# Designing a minibinder against a probable molybdenum cofactor guanylyltransferase

The surface this binder covers is a patch of helices bordered by loops and a strand, where hydrophobic side chains lie among charged and polar ones. It belongs to a probable molybdenum cofactor guanylyltransferase from a Verrucomicrobiota bacterium. The 63-residue binder meets it with two helices.

Target sequence: MTFSAVLLAGGESRRMGQDKATTLFRNRQLWQHQLDTLRQISPQETFIAARTDPSWRPENIQFVADSEPSRGPLSGILATLLRATSAHLLVLAVDTPFVTAEYLRGLLGKVEPGCGVVPMIDNQAEPLAAIYPRNADVDLFAALNGHDFSLQAVVRRLIAVGKMRAIKVSPQDRSLFRNLNKPADLD

Starting binder: MSRRERNKAEIRTIDAMIDTVIYTIIYLMVYYPGDPEARETIAELMETLARLKREKAEVARQL

Co-folded model of the target and the binder:
């Protein structure tokens, strides 16, 4: 199937003066690890979404500005949906390095025209390891104009209107969605 | 300048225009919610965006 992919490298770490994407994980920088994961599933095009064009971005990967005004990851996803050329956009956060190409390939096998997929753990969506349909741009526009622009709320709306399907995460796969929130996770 | 180099330069120009259009759409959505003139401008920008994406695809096909 044909799809676009985006690595969300937007910096919640601006106050630390560091690009979290360059943190080492298993003897590689996070961005390298995550782009290798995306490469293994053969997207038609790949984007990096960040506030500024990272110095580490490979030449064959496109940049999307997570422009002002930013509404968190919602803005980066919307900007990429507007830029992308495929019917589906696979979104992966830079700080979820345990998500595997095998798992993402399984999600890709479950998409349908006009419908994406989102992993679900205990009624909480995993919206930064998910596949959005092209026509989700309408719903993201509506969220930008609304009072609640959390990704949980946006995903719940997309499910309710039939534009996304929740995929229950098996107990064996729950650890795939662990974030790197502490230095101890970087061993 | 070779044809391939000219085509790559043109793609960079189209990308800059696409970036500006997307920025403006999002800016109007955030700062002018419910404004009918902003809504009309967004619709025009969405058409411009579609045209620019088609132009980019045509040039990219020639690489």
């Amino acid at each position: 199937m044909t799809f676009s992919a985006v690595l969300l490298a937007g910096g919640e770490s601006r106050r630390m003066g560091q690009d979290k994407a360059t943190t080492l994980f298993r003897n590689r920088q996070l961005w390298q690890h995550q782009l290798d994961t995306l490469r293994q599933i053969s997207p038609q095009e790949t984007f990096i979404a960040a506030r500024t064009d990272p110095s580490w971005r490979p030449e064959n990967i496109q940049f999307v500005a997570d422009s002002e005004p930013s509404r968190g990851p919602l803005s980066g996803i919307l900007a990429t949906l507007l830029r992308a050329t495929s019917a589906h956009l696979l979104v992966l956060a830079v700080d979820t390095p345990f998500v595997t190409a095998e798992y993402l390939r399984g999600l890709l096998g479950k998409v349908e025209p006009g419908c994406g997929v989102v992993p679900m753990i205990d009624n909480q969506a995993e919206p930064l390891a998910a596949i959005y349909p092209r026509n989700a741009d309408v719903d993201l526009f509506a969220a930008l104009n609304g009072h609640d622009f959390s990704l949980q709320a946006v995903v719940r709306r997309l499910i309710a209107v039939g534009k996304m399907r929740a995929i229950k995460v098996s107990p064996q796969d729950r650890s795939l969605f662990r974030n790197l929130n502490k230095p101890a996770d970087l061993d | 300048m070779s044809r391939r180099e000219r085509n790559k330069a043109e793609i960079r120009t189209i990308d800059a225009m696409i970036d500006t259009v997307i920025y403006t759409i999002i800016y109007l959505m955030v700062y002018y919610p419910g404004d009918p003139e902003a809504r009309e401008t967004i619709a025009e920008l969405m058409e411009t965006l579609a045209r620019l994406k088609r132009e980019k695809a045509e040039v990219a096909r020639q690489l």

All structures and changes in binding described here are computed, and none has been checked by experiment. Each variant makes one or more swaps in the working design, the best binder so far, and is compared with it.

## The helical patch and Arg83

What follows from changing methionine 29 to histidine and lysine 53 to tryptophan?

The pair is expected to hurt binding badly. Met29 lies against the target's Phe141, and Lys53 hydrogen-bonds to the backbone of target Leu82 and Ala84. The variant cannot be placed reliably, so disruption of either site is only an inference.

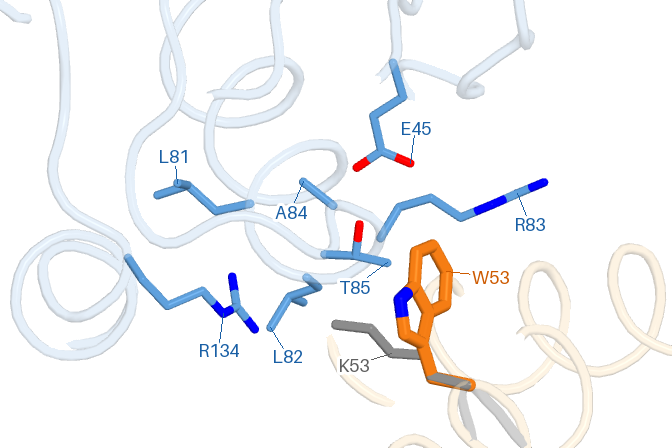
Lysine 53 to tryptophan, overlaid on the earlier pose, with the old side chain gray, the new one orange and target residues including Leu82, Ala84 and Arg134 blue. Each close-up shows one of several predicted models, with close polar atoms joined by dashes; the text counts only contacts that most of the models share.

How does isoleucine 18 to leucine fare?

It is predicted to improve binding and enters the working design. Ile18 only grazes the target's Arg83, whereas Leu18 packs against it, perhaps because its branch sits farther from the backbone. The binder's Asp15 stops packing there but keeps its salt bridge.

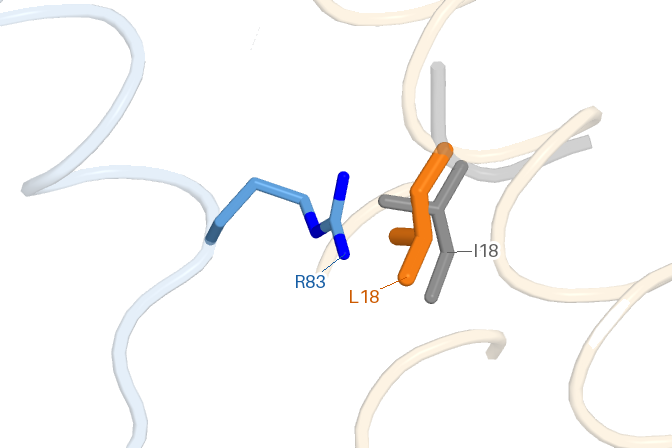
Isoleucine 18 to leucine beside target Arg83.

What about leucine 18 to valine, isoleucine 26 to glutamate and leucine 49 to proline together?

The predicted effect is strongly negative. The original residues rest on target Arg83, Ala79 and Leu82, respectively, and the variant has no dependable pose. Valine is shorter, glutamate brings charge to a hydrophobic site, and proline disrupts helices, so any could contribute.

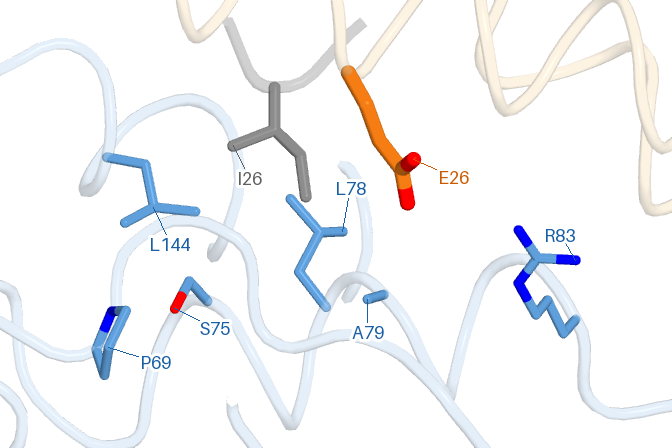
Isoleucine 26 to glutamate near target Leu78 and Ala79.

What does isoleucine 22 to lysine do?

The variant is much less likely to bind, by the model. Ile22 nestles among target Ala79, Leu82 and Arg83. No reliable complex emerges with lysine, which would probably bury a positive charge beside that arginine.

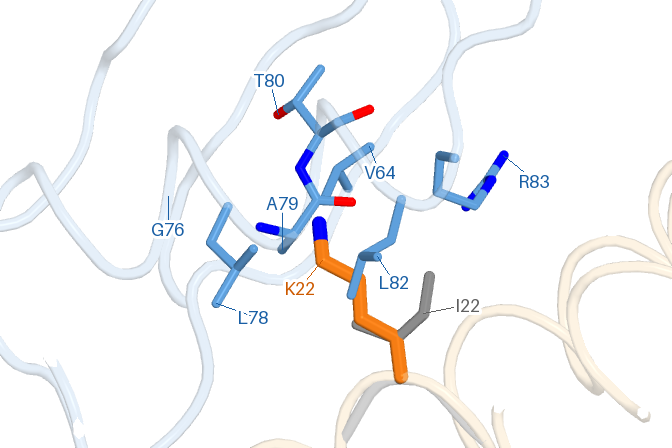
Isoleucine 22 to lysine, overlaid on the earlier pose near target Ala79, Leu82 and Arg83.

How does aspartate 15 to glutamate compare?

This swap is predicted to impair binding. Asp15 forms a salt bridge with target Arg83, while Glu15 merely brushes that residue and target Gln62. The charge is the same, so the extra methylene probably misplaces it.

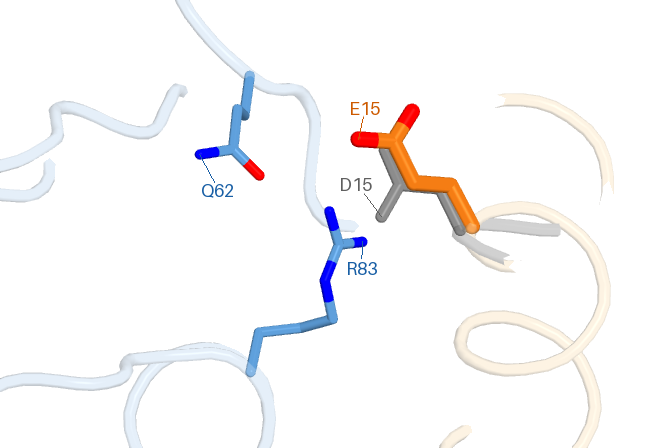
Aspartate 15 to glutamate beside target Gln62 and Arg83.

## The rim and the hydrophobic center

What is the effect of valine 30 to glutamate?

It is expected to hurt. Val30 packs against target Pro69 and Arg71, and Glu30 trades this for a salt bridge to Arg71. An ion pair competing with water may not repay the lost packing.

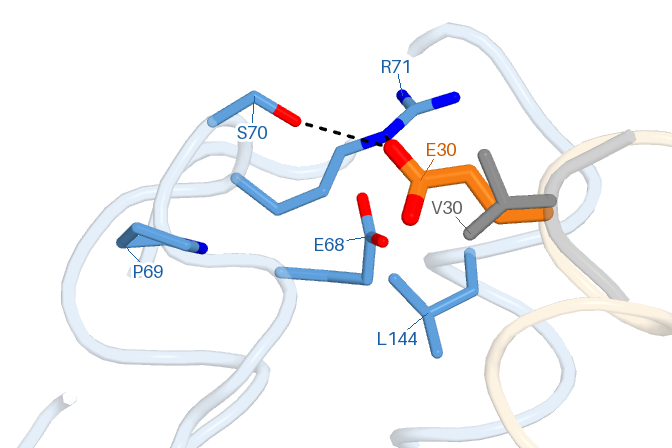
Valine 30 to glutamate near target Pro69 and Arg71.

What comes of pairing isoleucine 26 to methionine with methionine 29 to isoleucine?

Predicted binding is essentially unchanged, and neither swap is kept. Position 26 moves from target Ala79 to Ser75 and Leu78. Position 29 keeps target Phe141 and adds Leu144 and Asn145, while the binder's Asp15 regains its packing against target Arg83. These hydrophobic replacements seem tolerated together, but touching more residues brings no evident advantage.

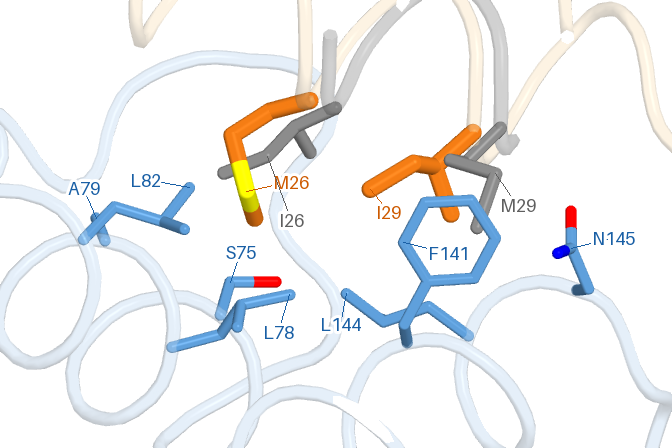
Isoleucine 26 to methionine and methionine 29 to isoleucine near target Leu78, Ala79 and Phe141.

What happens with glutamate 55 to leucine and lysine 56 to arginine?

Together they are predicted to boost binding, and both are carried forward. The contacts do not explain why. Position 55 has no steady partner either way, and Arg56, like lysine, hydrogen-bonds to target Gln62 near the positive charge of target Arg83. Meanwhile, the binder's Val30 loses its packing against target Arg71.

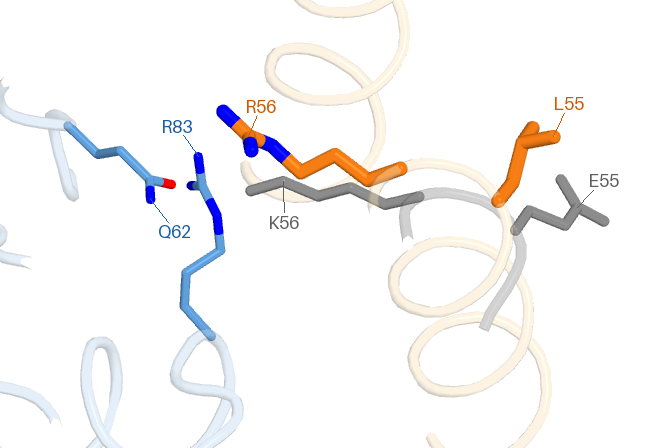
Lysine 56 to arginine and glutamate 55 to leucine, with target Gln62 and Arg83.

How does the interface respond to isoleucine 22 to phenylalanine?

The swap is predicted to diminish binding sharply. The ring keeps target Ala79 and Leu82, leaves Arg83, and reaches Ser75, Leu78 and Phe141. The binder shifts: its Asp15 and Tyr23 gain hydrogen bonds, but its Ile26 comes away from target Leu78 and Ala79. The ring seems too bulky for the original fit.

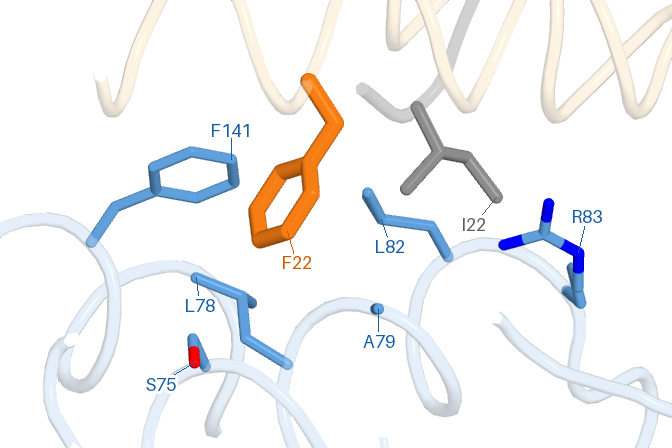
Isoleucine 22 to phenylalanine among target Leu78, Ala79, Leu82 and Phe141.

## Around Leu82 and the neighboring loop

What results from tyrosine 23 to alanine, isoleucine 42 to valine and methionine 46 to tyrosine?

The predicted effect is positive, and all three join the working design. Position 23 gives up packing against target Glu68 and just skims Ser67. Position 42 still has no steady target contact, and Tyr46 rests on target Leu82 as methionine did.

Elsewhere, the binder's Ile26 gains target Leu82 and Phe141, while its Ile25 and Tyr27 lose packing against target Phe141 and Pro69, respectively. Better seating of Ile26 may explain the gain, but no single swap can be credited.

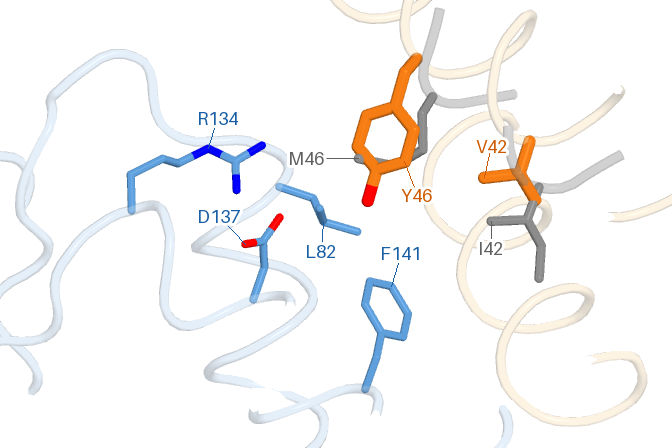
Methionine 46 to tyrosine and isoleucine 42 to valine, with target Leu82, Asp137 and Phe141.

How do lysine 8 to asparagine, leucine 18 to glutamine and valine 30 to glutamine perform together?

This variant is less likely to bind, by the model. Asn8 loses the salt bridge to target Glu59, Gln18 still meets target Arg83, and Gln30 keeps target Pro69 but loses Leu144. Despite some new packing elsewhere, the binder's Ile26 also leaves target Ala79 and Leu82. Any of these losses could matter.

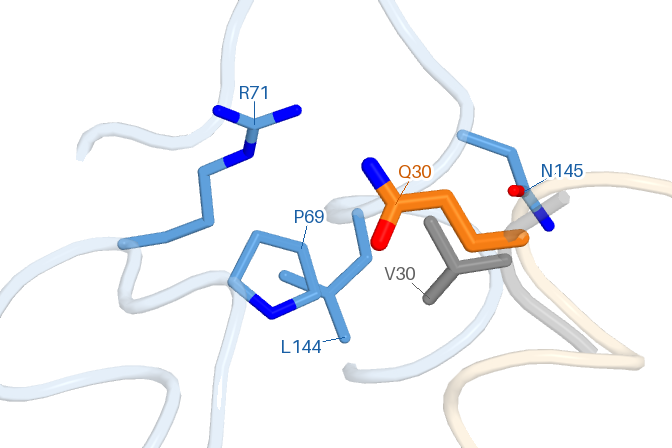
Valine 30 to glutamine near target Pro69 and Leu144.

What about leucine 18 to tyrosine with isoleucine 26 to valine?

The combination is predicted to impair binding severely. Tyr18 stays on target Arg83. Val26 keeps target Phe141 and picks up Ser67, but loses Leu78, Ala79 and Leu82. Thinner central packing is a plausible cause, apparently not offset by a new hydrogen bond from binder Tyr46 to target Asp137, though Tyr18 may share the blame.

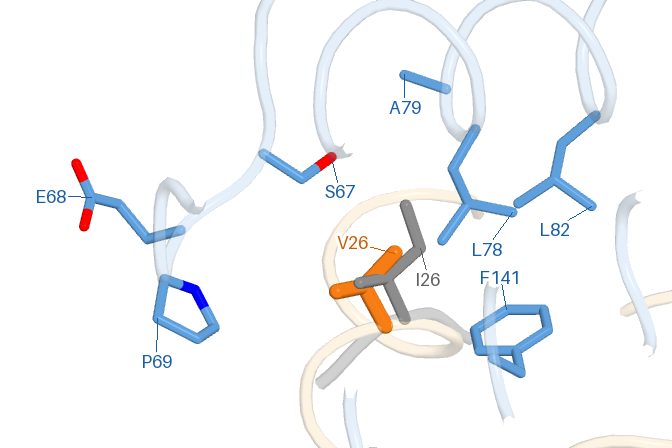
Isoleucine 26 to valine, with target Ser67, Leu78, Ala79, Leu82 and Phe141.

Where do tyrosine 31 to valine, leucine 49 to methionine and lysine 53 to phenylalanine lead?

They are expected to hurt greatly. In the working design, Tyr31 covers target Pro69, Leu49 meets target Leu82, and Lys53 hydrogen-bonds to the target backbone. A phenylalanine side chain cannot make those bonds, but the variant has no trustworthy pose and the three effects cannot be separated.

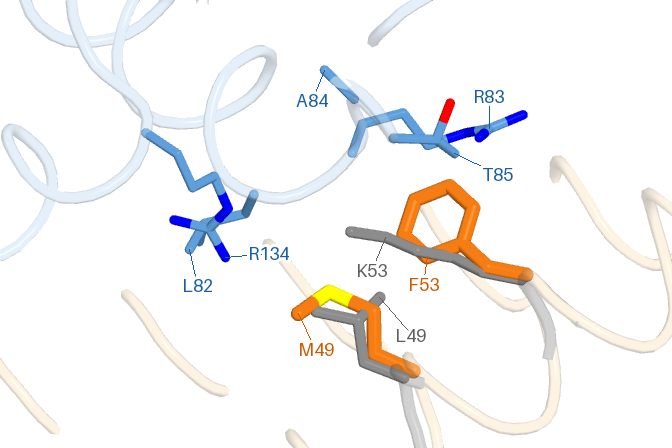
Lysine 53 to phenylalanine and leucine 49 to methionine, overlaid on the earlier pose near target Leu82, Arg83 and Ala84.

What follows from alanine 23 to tyrosine and isoleucine 25 to tyrosine?

The model makes this variant far less likely to bind. Tyr23 returns to target Glu68, and Tyr25 packs against target Leu82 and Phe141, which Ile25 scarcely reaches. These added contacts leave the decline unexplained.

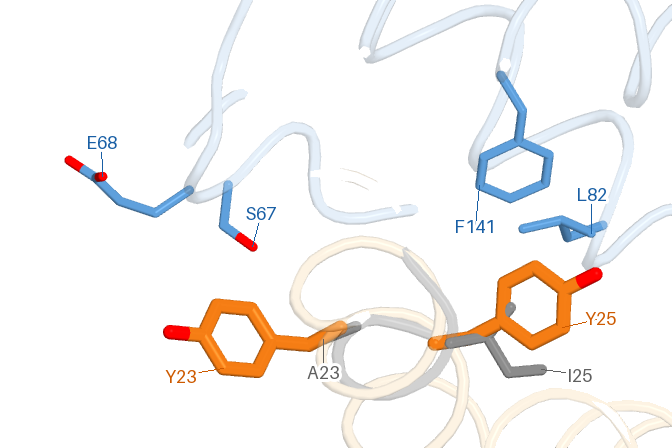
Isoleucine 25 to tyrosine and alanine 23 to tyrosine, with target Glu68, Leu82 and Phe141.

What does leucine 49 to phenylalanine do?

Its predicted effect is strongly negative. Both side chains contact target Leu82, but the binder's Ile26 now loses target Ala79, Leu82 and Phe141, even as its Ile25 gains Phe141. A larger residue on the second helix may pry part of the first off the target.

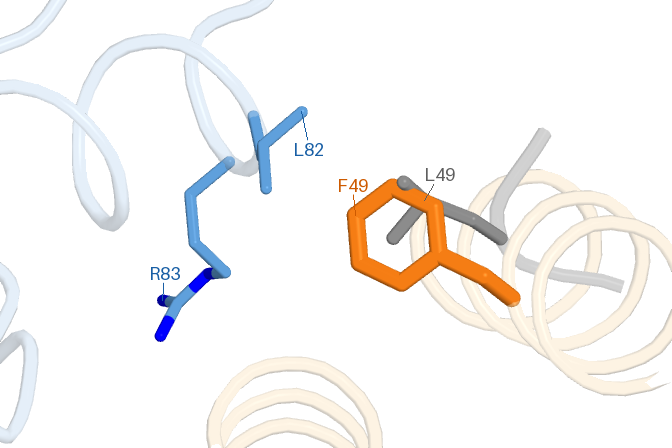
Leucine 49 to phenylalanine beside target Leu82 and Arg83.

How does alanine 23 to serine fare?

It is expected to make little difference, so alanine stays. Ala23 only brushes target Ser67, and Ser23 has no steady target contact, suggesting there is little to lose.

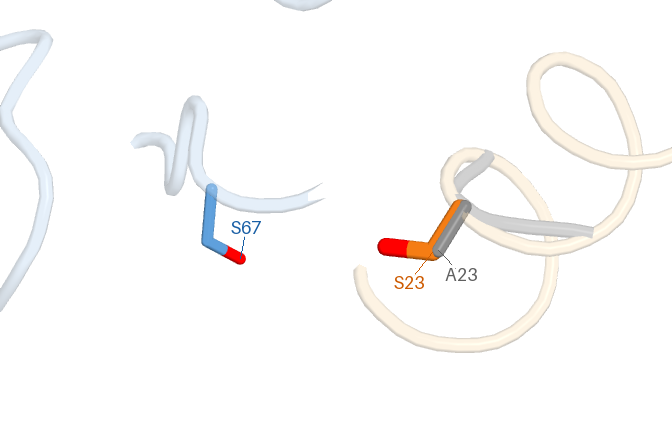
Alanine 23 to serine near target Ser67.

## The whole interface

The best design combines isoleucine 18 to leucine, tyrosine 23 to alanine, isoleucine 42 to valine, methionine 46 to tyrosine, glutamate 55 to leucine and lysine 56 to arginine. By the model, it is far more likely to bind than the starting design, and its interface is confidently predicted.

Final binder: MSRRERNKAEIRTIDAMLDTVIATIIYLMVYYPGDPEARETVAELYETLARLKRLRAEVARQL

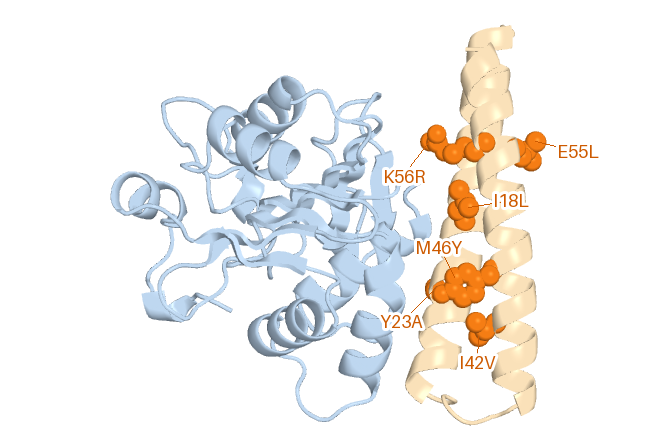
The final complex, with the target pale blue, the binder pale orange and side chains that differ from the start as orange spheres.

The predictions favor medium-sized hydrophobic side chains over the target's Leu78, Ala79, Leu82 and Phe141. The binder's Ile22, Ile26 and Leu49 carry this center, with Met29 and Tyr46 alongside. Target Arg83 is best served by leucine at binder position 18 and aspartate at 15.

At the rim, the favored binder keeps a nonpolar Val30 on target Pro69 and a small residue at 23. Its Lys8 pairs with target Glu59, its Lys53 bonds to the target backbone, and its Arg56 bonds to target Gln62, although no variant isolates these three polar contacts.

The predictions disfavor lysine at binder position 22, phenylalanine at 22 or 49, and glutamate at 15 or 30. More tentatively, they argue against aromatic residues at 53 and against swaps that pull position 26 off the hydrophobic center, even when new contacts appear elsewhere.